# Fitting a helical minibinder to ARF-like 2-binding protein

The surface this binder covers on ARF-like 2-binding protein from Strigomonadinae combines an acidic helix, exposed hydrophobic side chains and a long loop near the N-terminus. The binder has 83 residues in three helices, with helix 2 making most of the contacts.

Target sequence: MDTEEGDFEIQGNPGTADDERFDSIVGTIEDFMIQFDLNGAINTLPGFSSVTNDHEKHTIFTNFLANVETELDNYVISRCSGFSTLAEVGELLEARKDEITDEVWEFLSDGCLDYVTFAEQWEKINP

Starting binder: SEEYFKRLVREFKELQAEAKEKMEESDLSPQERRAFKLALREAARYFMIAMFEYYREGGATREAEELLEEGIKILKKILKKLQ

Predicted complex (target, then binder):
Amino acid sequence: MDTEEGDFEIQGNPGTADDERFDSIVGTIEDFMIQFDLNGAINTLPGFSSVTNDHEKHTIFTNFLANVETELDNYVISRCSGFSTLAEVGELLEARKDEITDEVWEFLSDGCLDYVTFAEQWEKINP
Amino acid sequence: SEEYFKRLVREFKELQAEAKEKMEESDLSPQERRAFKLALREAARYFMIAMFEYYREGGATREAEELLEEGIKILKKILKKLQ
Repeated sequence: MDTEEGDFEIQGNPGTADDERFDSIVGTIEDFMIQFDLNGAINTLPGFSSVTNDHEKHTIFTNFLANVETELDNYVISRCSGFSTLAEVGELLEARKDEITDEVWEFLSDGCLDYVTFAEQWEKINP
Repeated sequence: SEEYFKRLVREFKELQAEAKEKMEESDLSPQERRAFKLALREAARYFMIAMFEYYREGGATREAEELLEEGIKILKKILKKLQ
């Protein structure tokens, strides 16, 4: 019987120092994603209908992604230890990317949203 | 409903913060600490899938609500074990 009372297994290896560092970094990124206030961030943009040029809408999108990336980088730097550079963090994450959920990995590699979803949320939240 | 979905989001965030705080306060073995961290990751996964569903569908769906409910269940189990 390999099921015990409770919601998760406690058996197994305690993990290495590398596991602790990895888990801390991933957890910090997850915290950022969970606390990220998309509605608040979109409300700082011009109203969707006030930007009539599609190219300008795309520029606003790319700036939005860049700002989120900067906030994430600062959040990780301020809360994680055990690394010297963000490049080291990136290498650690890439080496173990199979242990990172698709949602987290997509956020890290492609940004918080694709343009179509962003535009739909932008129009909904700040028309 | 949008009101219910927003309450679930708020509840998830409150429970996750509480679980992390109690883990830091608890005298956990390295094995226990890792098990709780992995459980937190699973709860976070449910939250993120729910938010992607919510954004993709343009609003609260029953599917997104169920995903948040699952994440909340995991967090409540973590807190119960940390008592």

All structures and binding outcomes here are computed, and none has been tested at the bench. Each candidate makes substitutions in the template, the best binder so far, and is compared with it.

## The target's acidic helix and N-terminal loop

Does A44Q+G58W make this a better binder?

Prediction: no, a worse one. On binder helix 2, A44 rests against target E30, and glutamine adds a hydrogen bond to it and a contact with target I34. In the loop after that helix, tryptophan replaces G58's backbone hydrogen bond to target K124 with packing against target E120. Binder M48 also loses target E103 and V104. These losses may outweigh the gains.

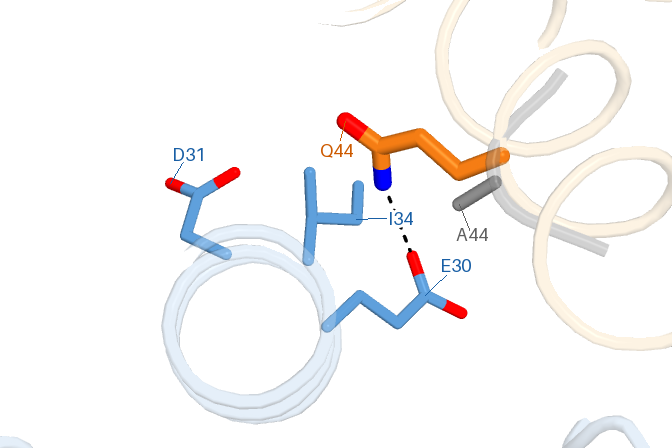
A44Q beside target E30, D31 and I34, with the old side chain gray, the new one orange and target residues blue. These views use one predicted model apiece and draw its polar contacts as dashes; the text counts only contacts that most of the models share.

Does Q16R+Q31G enhance binding to the target?

Prediction: yes, greatly, and this becomes the template. On binder helix 1, Q16 hardly reaches the target, whereas the longer, positive arginine forms a salt bridge with target D31 and lies against I34. On helix 2, glycine gives up Q31's hydrogen bond to the backbone of target G12 and only skims that loop. The added reach at 16 is a plausible cause, though glycine may also ease the fit.

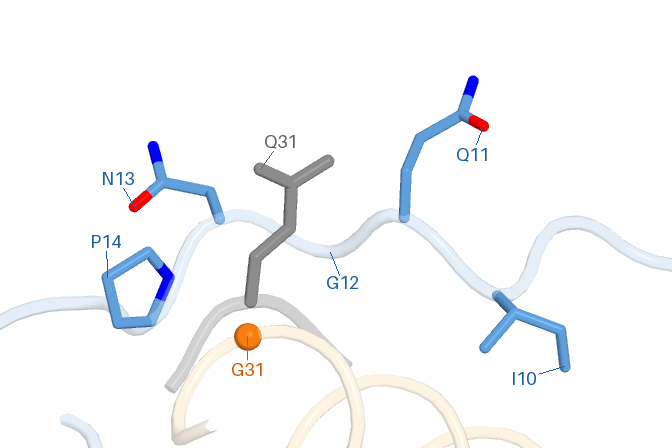
Q31G beside target I10, Q11, G12, N13 and P14.

## The arginines of binder helix 2

Which way does binding move with R34S+R41L?

Prediction: sharply downward. Binder R34 forms salt bridges with target D19 and D23, and binder R41 with D23 too. Serine manages only a hydrogen bond to D23, while leucine settles against target V26, I29, E30, M33 and V104, and the binder shifts position. Greasy contact seems a poor substitute for charge pairing on this acidic patch.

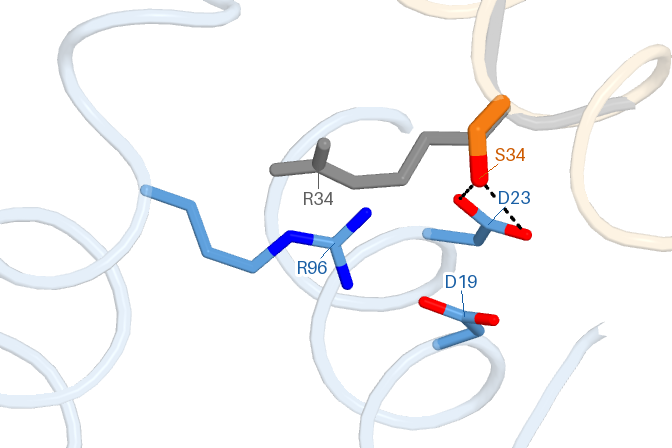
R34S near target D19, D23 and R96, with the old binder laid onto the new pose.

Does R34M+R41Y+F52H bind less or more avidly than the template?

Prediction: far less avidly. Neutral side chains replace both arginines that pair with target D23, and histidine replaces the phenylalanine lying against target E103. The modeled binder cannot be placed reliably, so its new contacts are unknown. Losing the positive charges is a reasonable suspicion.

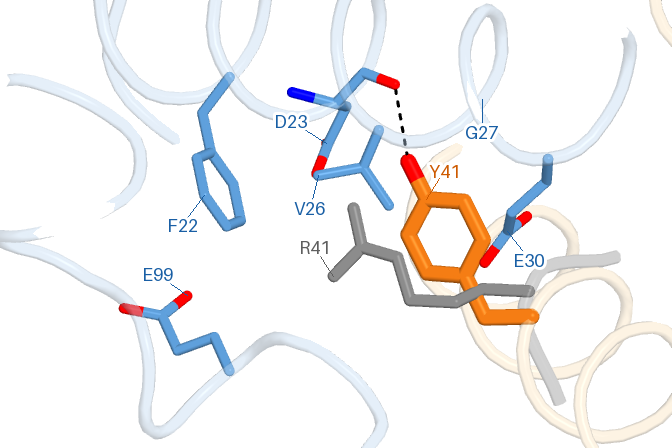
R41Y with target F22, D23, V26, G27, E30 and E99.

## Around target I34 and E103

Is R16Y+I49V worth pursuing?

Prediction: not for binding, which is about unchanged, so the template stays. Tyrosine swaps the salt bridge with target D31 for a hydrogen bond and still covers target I34. On binder helix 2, valine touches target E103 as isoleucine does. This suggests that reach and a polar tip matter more at 16 than charge itself.

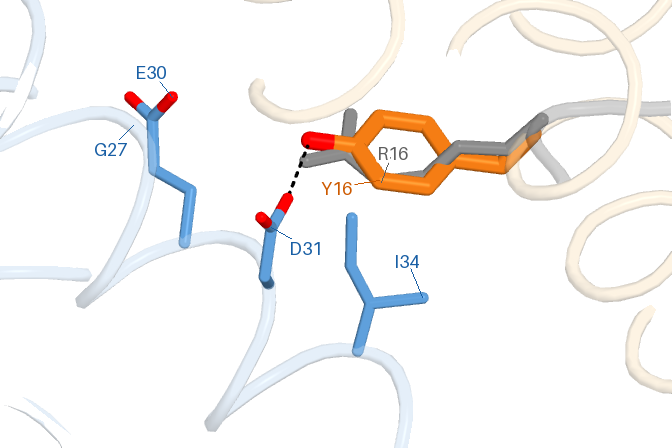
R16Y beside target G27, E30, D31 and I34.

Would you keep A44G+R56L or drop it?

Prediction: drop it; binding suffers badly. Glycine removes binder A44's contact with target E30 and may loosen helix 2. Near that helix's end, leucine loses R56's salt bridge with target E106 and just grazes T117. Either change could be responsible.

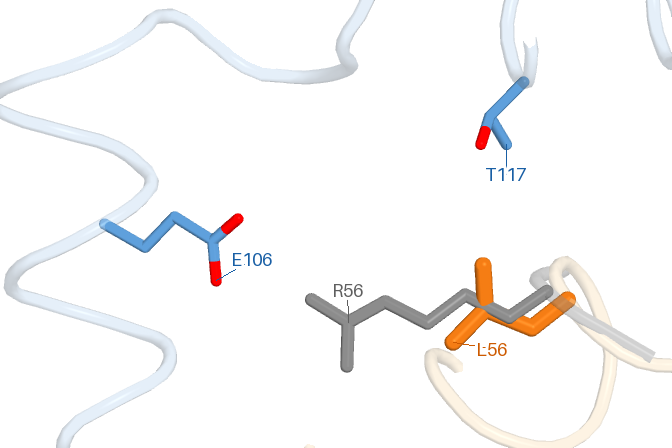
R56L near target E106 and T117.

Does F36Y+F47M improve the binder?

Prediction: no, it weakens binding. On binder helix 2, F36 touches both F8 and I10 of the target's loop, while the more polar tyrosine keeps only F8. Methionine still meets target I34, but without F47's rigid ring. Binder Y55 also loses its packing against target Q121. Phenylalanine may simply fit these hydrophobic spots better.

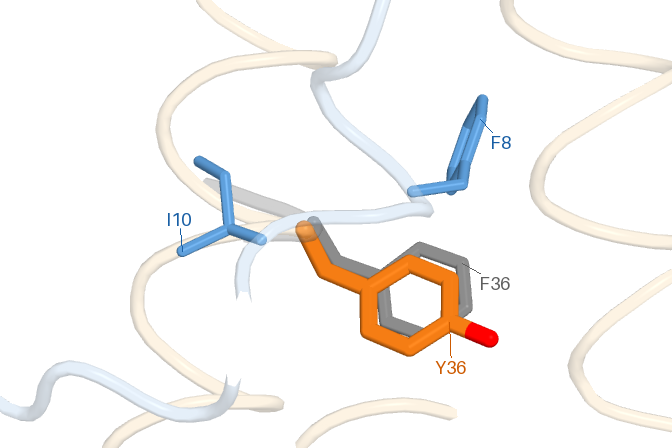
F36Y beside target F8 and I10.

Does L38F+R41I+M48Q enhance binding?

Prediction: no, it reduces binding greatly. All are on binder helix 2. Position 38 goes from no lasting contact to brushing target D23. Isoleucine at 41 touches target E30 but loses the D23 salt bridge. M48 lies against target E30, M33 and V104; glutamine keeps M33, meets E103 and hydrogen-bonds to T101. The lost charge and the polar group in a partly greasy site are both plausible costs.

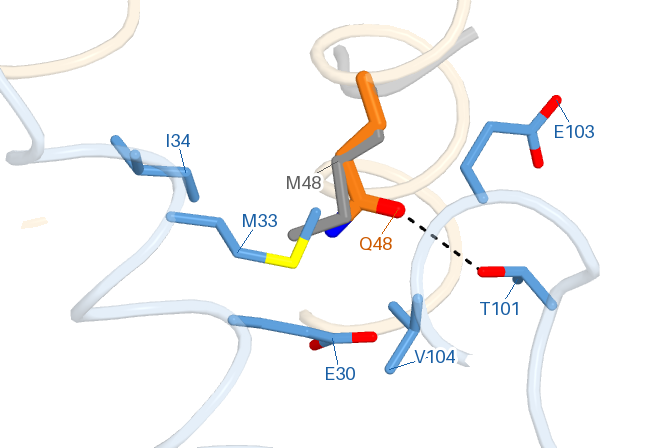
M48Q among target E30, M33, I34, T101, E103 and V104.

## Binder helix 2 and its neighbors

In which direction does M23I+A50G+Y55I shift binding?

Prediction: upward, making this the new template. Binder positions 23, on helix 1, and 50, on helix 2, have no lasting target contact before or after. Isoleucine at 55 keeps tyrosine's contacts with target L38 and Q121, loses L113, and hydrogen-bonds to Q121 through its backbone. Elsewhere, binder R16 gains a salt bridge with target E30, and binder R41 a hydrogen bond to the backbone of target E99. A subtle reseating may explain the gain, but no single substitution can claim it.

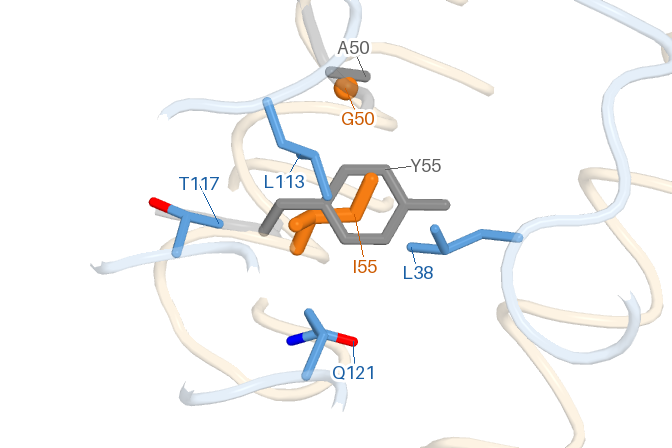
Y55I and A50G, with target L38, L113, T117 and Q121.

Is M48W+E70L a more or less avid binder than the template?

Prediction: less avid. Tryptophan keeps target M33 and E103 and reaches F107, but gives up methionine's contacts with E30 and V104. Binder F52 also loses target E103. Position 70, on binder helix 3, stays clear of the target. The bulky ring probably fits less well than flexible methionine.

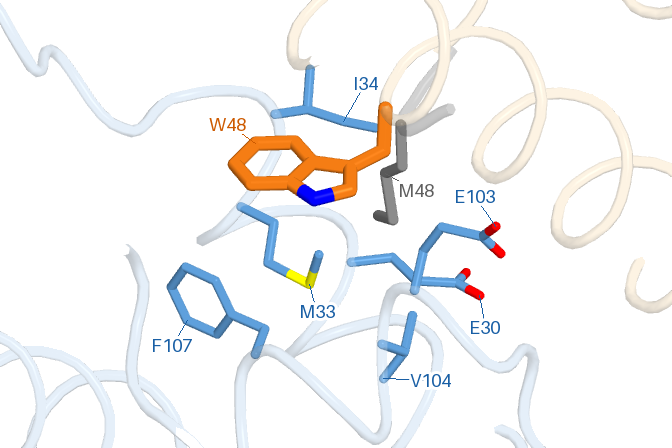
M48W among target E30, M33, I34, E103, V104 and F107.

Is E42K+Y46F worth pursuing for binding?

Prediction: no, it binds worse. Both original residues, on binder helix 2, only brush target D2, and neither replacement holds a contact, even though lysine's charge would suit it. Binder R34 loses some packing against target D19. These small changes do not clearly explain the decline.

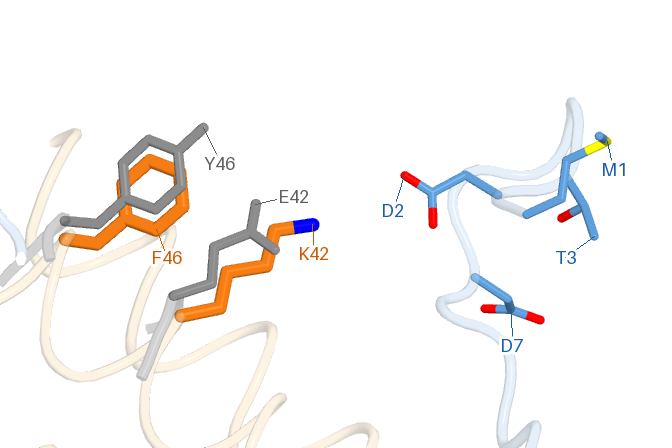
E42K and Y46F near target M1, D2, T3 and D7.

Should we keep or drop Y46L+E70Y?

Prediction: either way, binding hardly shifts, and the template stands. Leucine loses binder Y46's faint touch on target D2, and position 70 remains off the interface. With so little contact at stake, a neutral result is unsurprising.

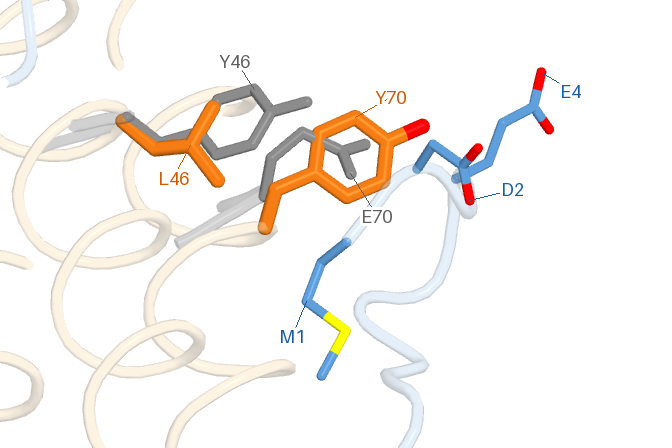
E70Y and Y46L, with target M1, D2 and E4.

Does E42D+A44K+I78P make a better binder?

Prediction: no, a much worse one. Aspartate at 42 loses a faint contact with target D2. Lysine at 44 adds salt bridges with target E30 and D31 and a hydrogen bond to the G27 backbone, but binder R16 loses its own bridge to E30, and binder F12 leaves target I34. Proline at 78 still touches target F8, yet may distort binder helix 3. Crowding at 44 or that distortion could outweigh the new bonds.

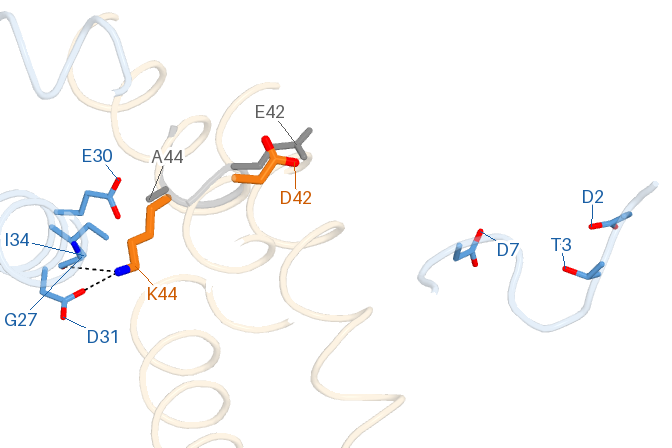
A44K and E42D, with target D2, T3, D7, G27, E30, D31 and I34.

## Along the target's N-terminal loop and D23

Does P30S+F52N strengthen binding?

Prediction: yes, and it becomes the template. At the start of binder helix 2, proline only skims target P14, whereas serine sits against target G15 and hydrogen-bonds to its backbone. Asparagine at 52 gives up most of phenylalanine's contact with target E103. The new hydrogen bond is the likelier benefit, though the pair is never separated.

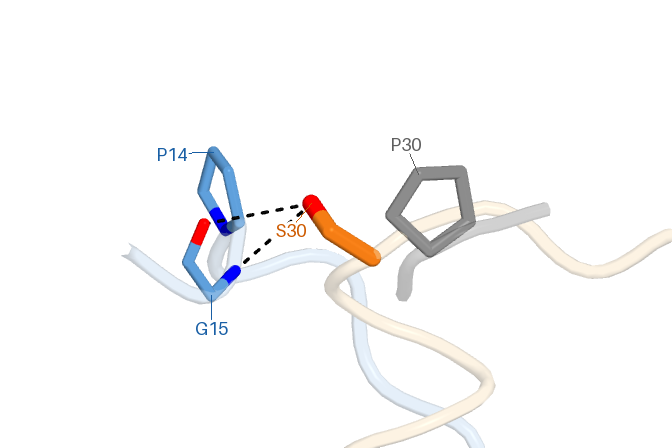
P30S beside target P14 and G15.

Which way does K6Q+K77E move binding?

Prediction: neither way, so the template remains. Position 6, on binder helix 1, lies off the interface. On helix 3, K77 hydrogen-bonds to the backbone of target E5, while glutamate rests against target G6. Tolerating a charge reversal suggests this lysine contributes little.

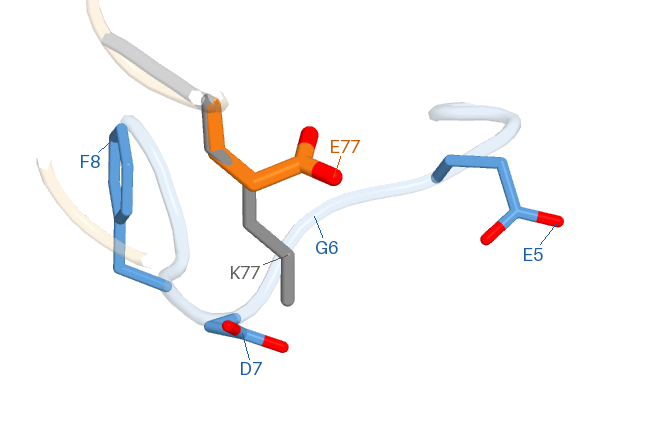
K77E beside target E5, G6, D7 and F8.

Does K37N+K77Y+K81L bind less or more avidly?

Prediction: about equally, and it is not carried forward. On binder helix 2, asparagine makes closer contact with target D23 than K37 does. On helix 3, K77 and K81 contact target E5 and F8 respectively, while both replacements meet target T3. The target's loop seems able to accept different partners here.

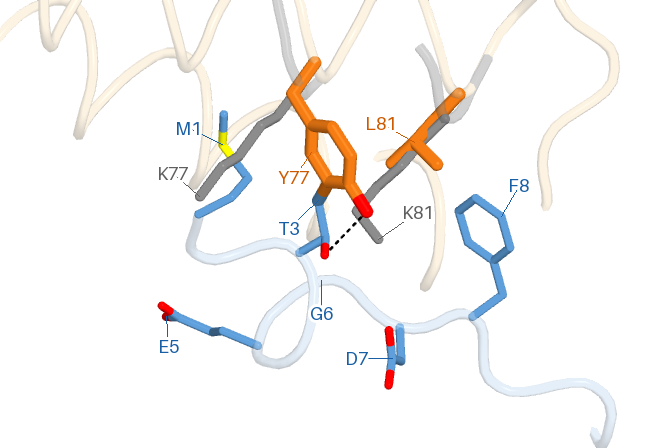
K77Y and K81L, with target M1, T3, E5, G6, D7 and F8.

Is R34A+N52Q+K77M worth pursuing?

Prediction: no, it binds worse. Binder R34 now forms salt bridges with target D19, D23 and E99, despite the like charge of target R96 nearby, and alanine loses them all. Glutamine at 52 remains a marginal partner for target E103, and methionine at 77 loses the hydrogen bond to target E5. Since other changes at 77 are tolerated, the missing arginine is the leading suspect.

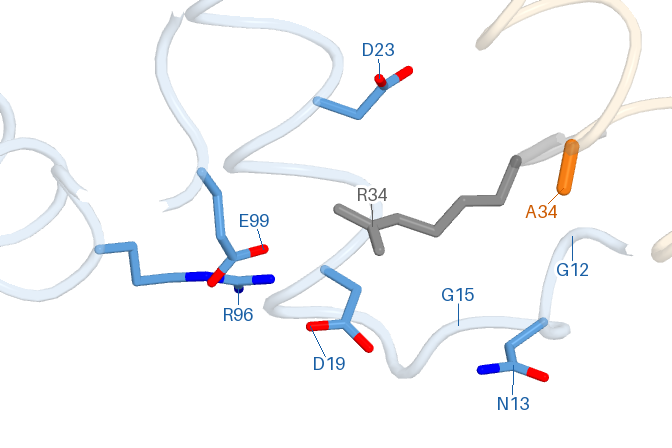
R34A with target G12, N13, G15, D19, D23, R96 and E99.

Would you keep R41K+K77M or drop it?

Prediction: drop it; binding suffers. Lysine at 41 retains target T101 and the hydrogen bond to the E99 backbone, but loses V26 and the D23 salt bridge. Binder R34 also loses its bridge to target E99. Methionine at 77 trades the hydrogen bond to target E5 for contact with D7 and F8. Arginine's longer, forked side chain may span this site in a way lysine cannot.

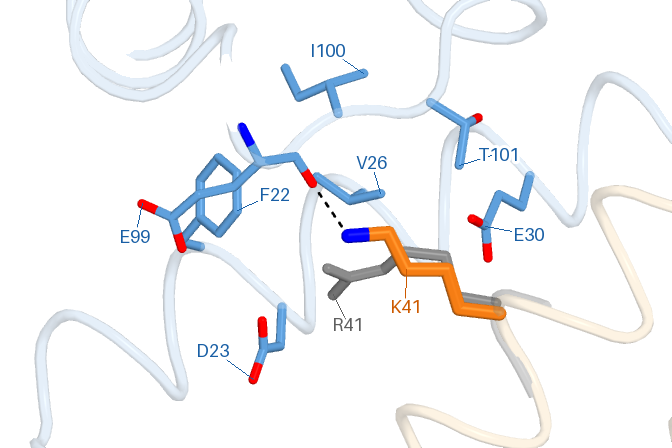
R41K among target F22, D23, V26, E30, E99, I100 and T101.

## What this target wants

The best design carries Q16R+Q31G, M23I+A50G+Y55I and P30S+F52N. It is predicted to bind far better than the start, with a confidently modeled interface.

Final binder: SEEYFKRLVREFKELRAEAKEKIEESDLSSGERRAFKLALREAARYFMIGMNEYIREGGATREAEELLEEGIKILKKILKKLQ

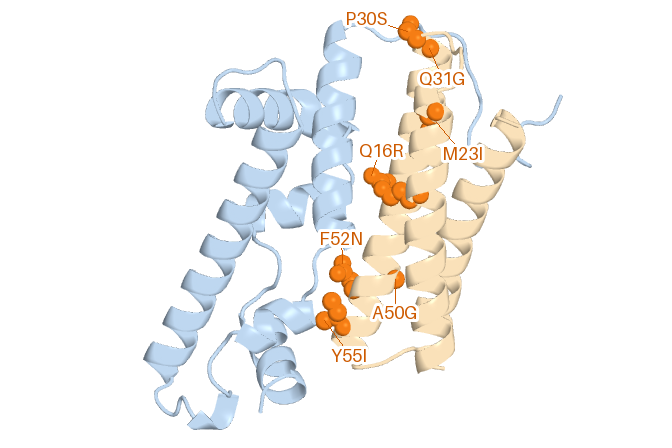
The final complex, with the target pale blue, the binder pale orange and side chains that differ from the start as orange spheres.

The predictions favor arginine at binder positions 34 and 41, facing target D19, D23 and E99. Every candidate replacing either fares worse, although each carries other substitutions too. Position 16 appears to need a long side chain that reaches target D31 and covers I34, and both arginine and tyrosine serve.

Around these charges, the models favor hydrophobic packing: binder F12 and F47 against target I34, F36 against target F8 and I10, M48 against target M33 and V104, and I55 against target L38. Small residues appear to suit the tight spots, with alanine at 44, and serine and glycine at 30 and 31 beside the target's loop. Binder positions 77 and 81 look more forgiving.

The predictions argue against removing the helix 2 arginines, making 48 bulky or polar, enlarging 44 or trimming it to glycine, and putting proline inside helix 3. They also suggest preserving binder R56 and G58. Even on this acidic target, a new salt bridge is not expected to help automatically, since it may come at the expense of existing contacts.